# Mutating a minibinder against a Cro/CI family regulator

The starting design is a 73-residue helical minibinder that sits against a mostly helical patch of its target, a bacterial transcriptional regulator of the Cro/CI family. All structures and outcomes here come from computation, not from experiment.

Target sequence: MIKIQLNELLEKQGRTMYWLAKQSGVRYATIFNLCKQDASKLRLSTIDQICKALGCQPGDLLIYLPDDKQIAKPKSKIKSEKE

Starting binder: GEEEEDETESEEDRMDDEFMEAVVEMAAELSVEEIVRRAEELAAEVGRAFARDIVRYIRERGEEFKRFWAPRD

Predicted complex (target, then binder):
């Protein structure tokens, strides 16, 4: 799964979500959804805007966590062999 | 990307964004108690799950919400 570290990046830079919205041009609703870890509608263009505003790389914002690393919820286990 | 996948939710996305923007503007000038009161009224009018989530978030975070989301303070 993808974990979004938006709150952590803003806290480390001493910035607010308000600042981010103004600096990046990303809509407030989108930023709020990211705060809730909801990346279901996240676009590459949105990632671009955020990274430009924060001066970071996409890998600083988004972290891939393999399912087995986050206490995998195996769906009958047969899926682990298909990857 | 910014291109709506199918526009089936573009109007609802706009409503949600407008709600959040209104709440953020309130946070610049109002106390947490007043923000919650007004946001609850707005959320009831729009009837969106997103609006309910915002009200819950503000209630849980209180001053932290203003810290992270309010324009200047």
């Amino acid at each position: 799964m993808i974990k979004i570290q938006l709150n952590e990046l803003l806290e480390k830079q001493g910035r607010t979500m308000y600042w981010l919205a103004k600096q990046s041009g990303v809509r407030y609703a989108t930023i709020f959804n990211l705060c809730k870890q909801d990346a279901s509608k996240l676009r590459l263009s949105t990632i671009d805007q955020i990274c430009k505003a924060l001066g970071c790389q996409p890998g600083d914002l988004l972290i891939y966590l393999p399912d087995d690393k986050q206490i995998a919820k195996p769906k009958s286990k047969i899926k682990s062999e298909k990857e | 990307g910014e291109e709506e996948e199918d526009e089936t939710e573009s109007e609802e996305d706009r409503m949600d964004d407008e709600f959040m923007e209104a709440v953020v503007e309130m946070a610049a000038e109002l106390s947490v108690e007043e923000i919650v009161r007004r946001a609850e009224e707005l959320a009831a009018e729009v009837g969106r799950a997103f609006a309910r989530d915002i009200v819950r978030y503000i209630r849980e975070r209180g001053e932290e919400f203003k810290r992270f989301w309010a324009p200047r303070d």

In the binder's first helix, D17 lies against target R27 and hydrogen-bonds to the backbone of target Y28 and A29. Binder M20, E21 and V24 gather around that same Y28, with V24 also reaching target Y18. From the third helix, F50, I54 and Y57 meet target F32. In the fourth, F68 touches target E11 and forms a backbone hydrogen bond with target M17, while W69 rests on target M17, I31, F32 and C35. Just beyond, binder P71 leans on target Y18.

Each mutant is made from, and compared with, the best design so far: the incumbent.

1. If E3K+D13F goes into the binder, is the complex more or less stable? Far less stable, by prediction. Neither loop residue E3 nor first-helix D13 has a lasting target contact beforehand, and the mutant cannot be placed reliably, so contacts don't explain the loss. The starting design stays.

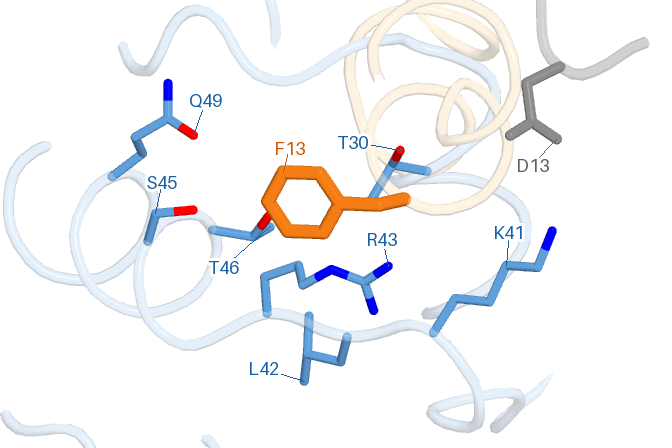
D13F overlaid on the earlier pose near target K41, R43 and T46, with the old side chain gray, the new one orange and target residues blue. Throughout, dashed lines are the polar contacts of just the one model drawn; the text follows the consensus of the predictions, so the two can differ.

2. Is D17E+F68K an improvement over the incumbent? Yes, a predicted improvement, and both mutations carry forward. The longer E17 keeps aspartate's contacts and now also lies against target Y28. K68 forms a salt bridge with target E11, which phenylalanine only touched, and adds hydrogen bonds to target N7 and the Y18 backbone. Binder M20, F50 and W69 also pick up target F32, N33 and Y28, respectively. Extra reach and complementary charge may both help, but their effects can't be separated.

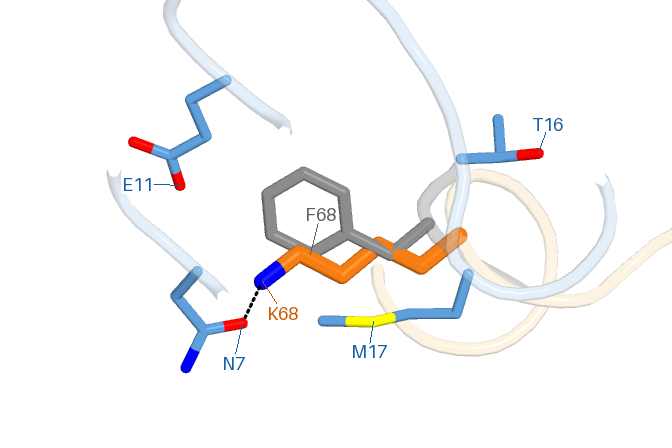
F68K beside target N7, E11, T16 and M17.

3. True or false: the R72P mutant binds less tightly than the incumbent. False; it is predicted to bind more tightly, and takes over. Arginine in this loop only grazes target Y18, whereas proline settles against it, although binder F50 loses target N33. Proline probably helps by stiffening the loop and offering its ring to the aromatic side chain.

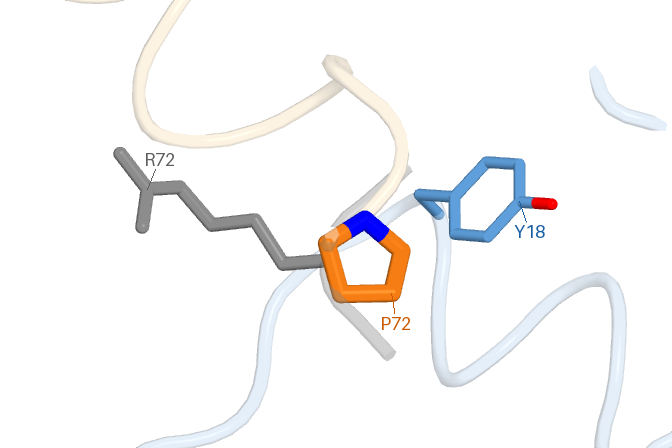
R72P beside target Y18.

4. Does E5D+P71E make the complex more or less stable? Less stable in the model, so it is dropped. Binder loop position 5 has no steady partner either way, and E71 still touches target Y18 as proline does. A flexible, charged side chain may suit that ring less well, though this pair alone can't show it.

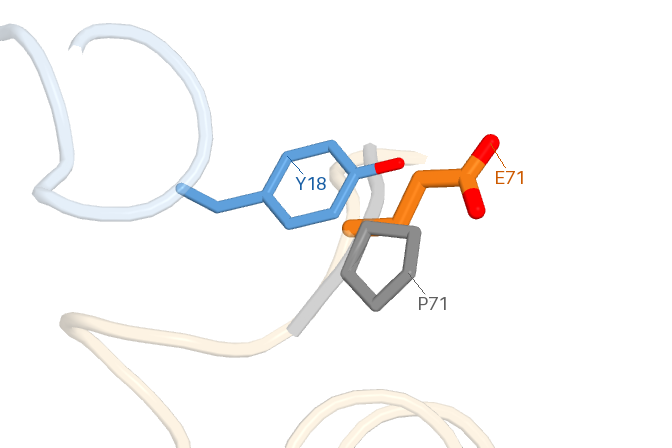
P71E next to target Y18.

5. Does E4S+I54V improve on the incumbent? Yes, predicted binding improves, and this becomes the new incumbent. Binder loop position 4 makes no lasting contact before or after. The smaller V54 still meets target F32, and nearby binder F50 regains target N33. Trimming the side chain may let the third helix settle better, but S4 could also contribute.

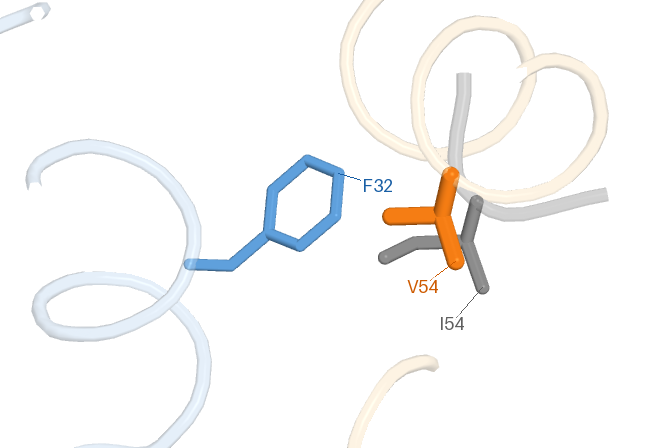
I54V beside target F32.

6. True or false: E5D+R48T loosens binding relative to the incumbent. True, it is predicted to bind less tightly, and is set aside. Neither binder loop position holds on to the target with its old or new side chain, so the contacts offer no explanation.

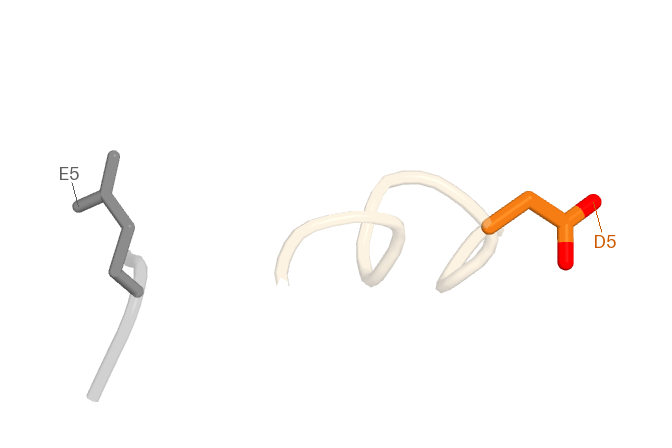
E5D, with the old binder overlaid on the new pose and no target residue close enough to draw.

7. With E5D+D6G in the binder, is the complex more or less stable? About equally stable, as computed, so the incumbent stays. Glycine removes a charge and adds flexibility, but in a loop where neither position engages the target before or after.

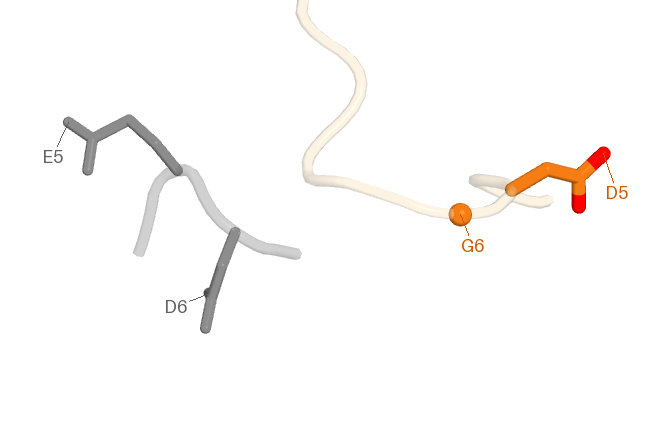
E5D+D6G, with the old binder laid onto the new pose and no target residue nearby.

8. Is F50D an improvement over the incumbent? No, it's a large predicted step backward. Phenylalanine on the binder's third helix covers target A29, F32 and N33, and aspartate keeps none of these contacts. A short, charged group is probably a poor substitute for a broad ring on this largely nonpolar surface.

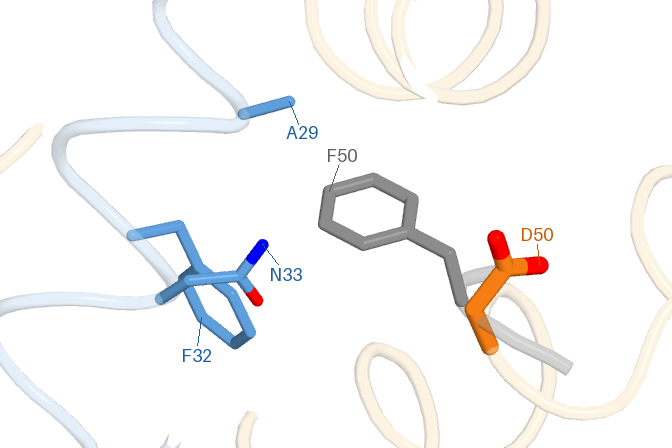
F50D with target A29, F32 and N33.

9. True or false: the E3S+E5D mutant binds less tightly than the incumbent. False; predicted binding is roughly equal, and neither mutation is kept. Both sit in the binder's opening loop, where old and new side chains alike lack a regular target partner.

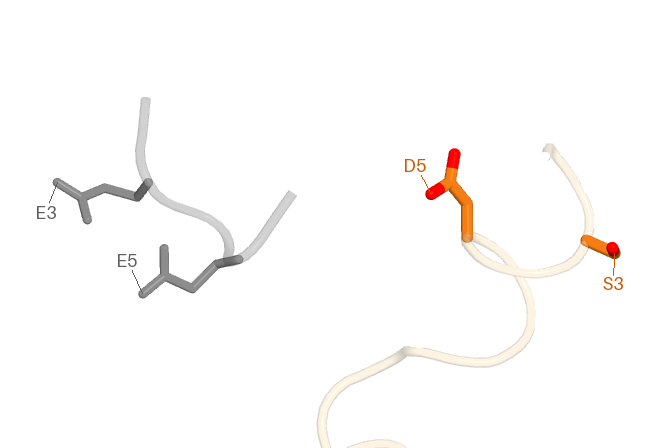
E3S+E5D, with the old binder overlaid on the new pose and no target residue in range.

10. If the binder takes D13E+V24K, is the complex more or less stable? Much less stable, the prediction says. D13 only brushes target R27 and K41, while E13 forms salt bridges with both. Along the same helix, K24 keeps valine's contacts with target Y18 and Y28. Placing a charge against those rings may cost more than the bridges repay, though neither mutation is tested alone.

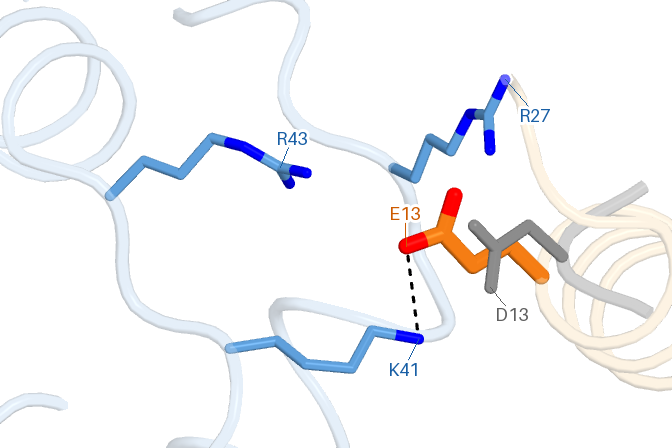
D13E with target R27, K41 and R43.

11. Does E17M improve on the incumbent? No, predicted binding takes a step backward. Methionine touches target R27 and A29 but gives up the contact with Y28 and the hydrogen bonds to the target backbone. Binder V24 also loses target Y18. The likely problem is the missing carboxylate, a good acceptor for backbone NH groups.

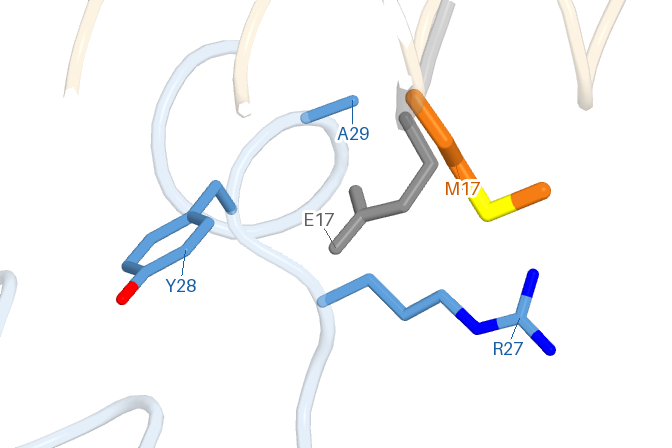
Binder E17M beside target R27, Y28 and A29.

12. True or false: F50Y+K68Y weakens binding compared with the incumbent. False; modelled binding is about the same, and the incumbent stays. Y50 remains against target A29 and F32, and hydrogen-bonds to target N33 and the A29 backbone. Y68 keeps the backbone hydrogen bonds but trades the salt bridge to target E11 for contact with target T16 and M17. Binder Y57 gains target K36. Gains and losses may cancel, or both mutations may be neutral.

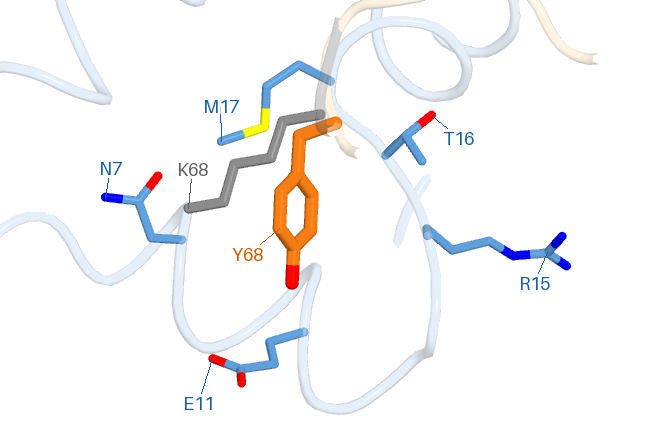
K68Y among target N7, E11, R15, T16 and M17.

13. Does E5D alone make the complex more or less stable? About equally stable, by prediction, so it isn't adopted. Neither acid at this loop position engages the target. That suggests P71E and R48T account for the losses in mutants 4 and 6.

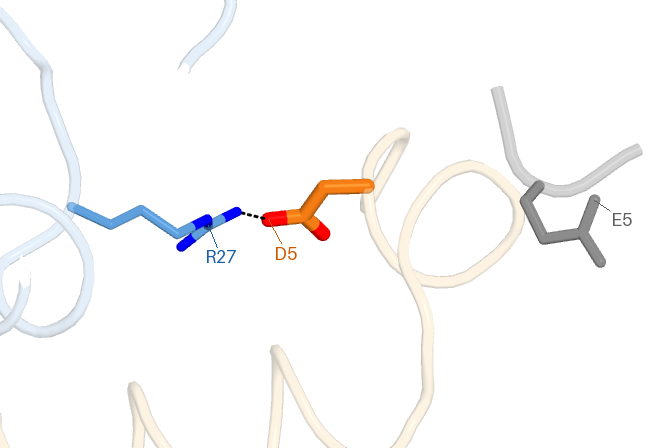
E5D and target R27, with the old binder overlaid on the new pose.

14. Is E17I+P71V an improvement over the incumbent? No, it's a computed step backward. I17 retains only target R27, losing glutamate's hydrogen bonds, while V71 still meets target Y18. Binder E21 and V24 lose target Y28 and Y18, respectively. The resemblance to E17M points toward position 17, but V71 may share the blame.

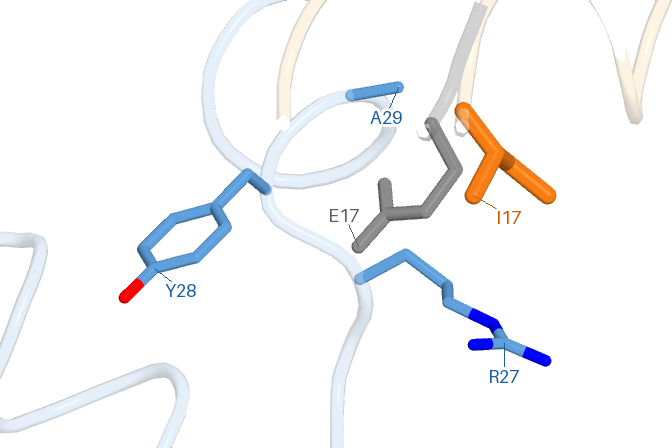
E17I beside target R27, Y28 and A29.

15. True or false: the R14F mutant binds less tightly than the incumbent. True, it is predicted to bind far less tightly. R14, on the binder's first helix, makes only glancing contact with target R27, and the mutant has no dependable modelled placement. So slight a contact doesn't explain so large a loss.

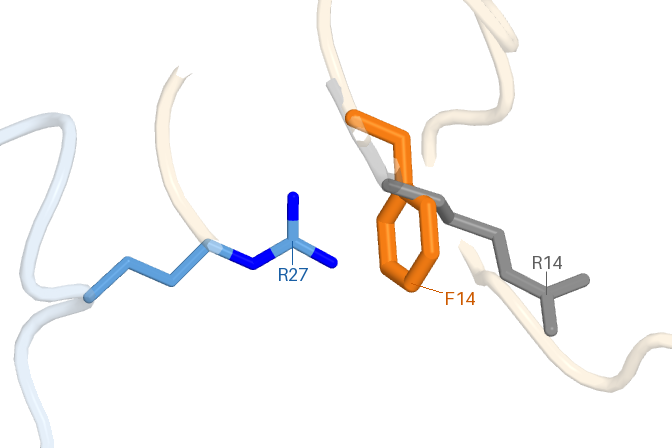
R14F near target R27, with the mutant laid onto the earlier pose.

16. If D53K goes in, is the complex more or less stable? It is expected to be far less stable. D53, on the binder's third helix, skims target F32 and K36, and with lysine there the binder's position becomes uncertain. Repulsion from target K36 is a plausible cause, though no reliable structure confirms it.

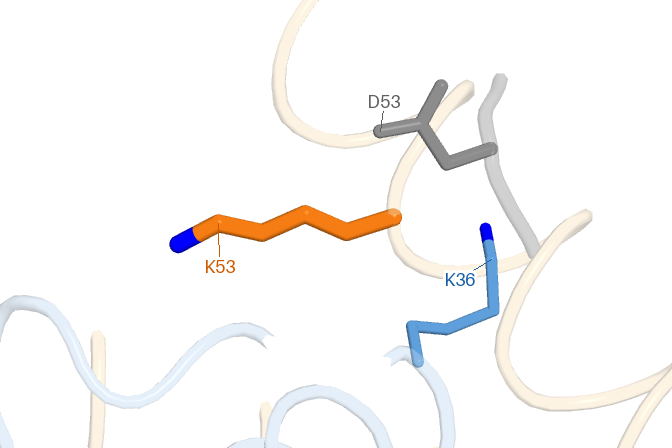
D53K near target K36, with the mutant laid onto the earlier pose.

17. Does M20L improve on the incumbent? No, predicted binding is weaker. Methionine on the binder's first helix spans target Y28, A29 and F32, while leucine keeps the aromatic partners but misses A29. The longer, unbranched side chain probably fits this spot better.

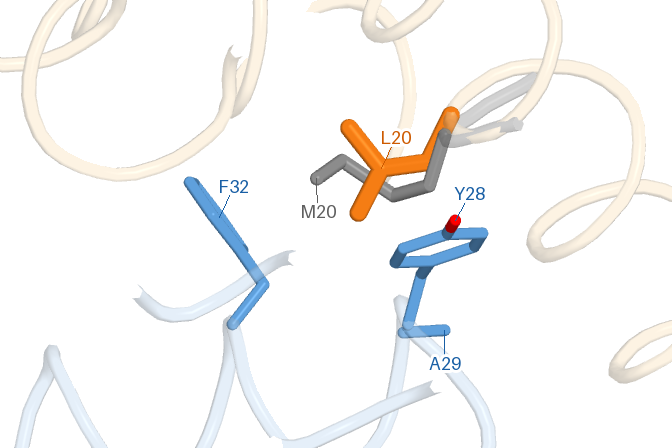
M20L with target Y28, A29 and F32, the old binder overlaid on the new pose.

The best design overall is mutant 5, which carries E4S+D17E+I54V+F68K+R72P. Its interface is modelled with confidence, and it is predicted to bind far better than the starting design.

Final binder: GEESEDETESEEDRMDEEFMEAVVEMAAELSVEEIVRRAEELAAEVGRAFARDVVRYIRERGEEFKRKWAPPD

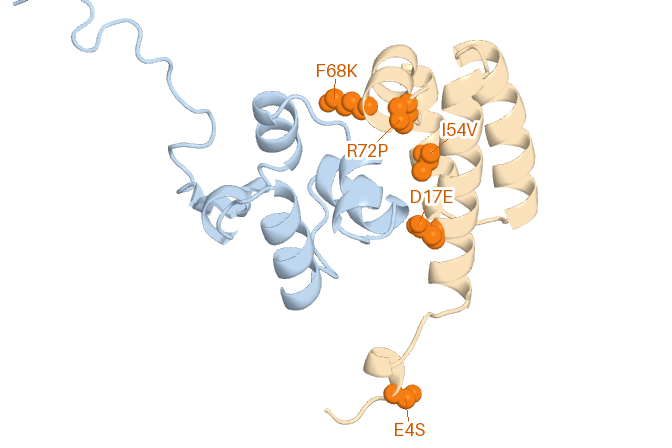
The final complex, with the target pale blue, the binder pale orange and side chains that differ from the start as orange spheres.

What does this target want from a binder? The predictions favor largely nonpolar cover for its Y18, Y28 and F32. On the binder, that means methionine at 20, valine at 24, an aromatic ring at 50 and a compact hydrophobic residue at 54, with prolines at 71 and 72 against target Y18. Binder E21, Y57 and W69 also line the interface, though no mutant tests them.

Around that core, the predictions favor glutamate at binder position 17 to hydrogen-bond with the target backbone. Lysine at 68 pairs with target E11, although tyrosine there is tolerated alongside F50Y. They disfavor a hydrophobic residue at 17, aspartate at 50, lysine at 53 and phenylalanine at 14, and probably also R48T, lysine at 24 and glutamate at 71. The pair E3K+D13F is best avoided too, even though contacts can't say why.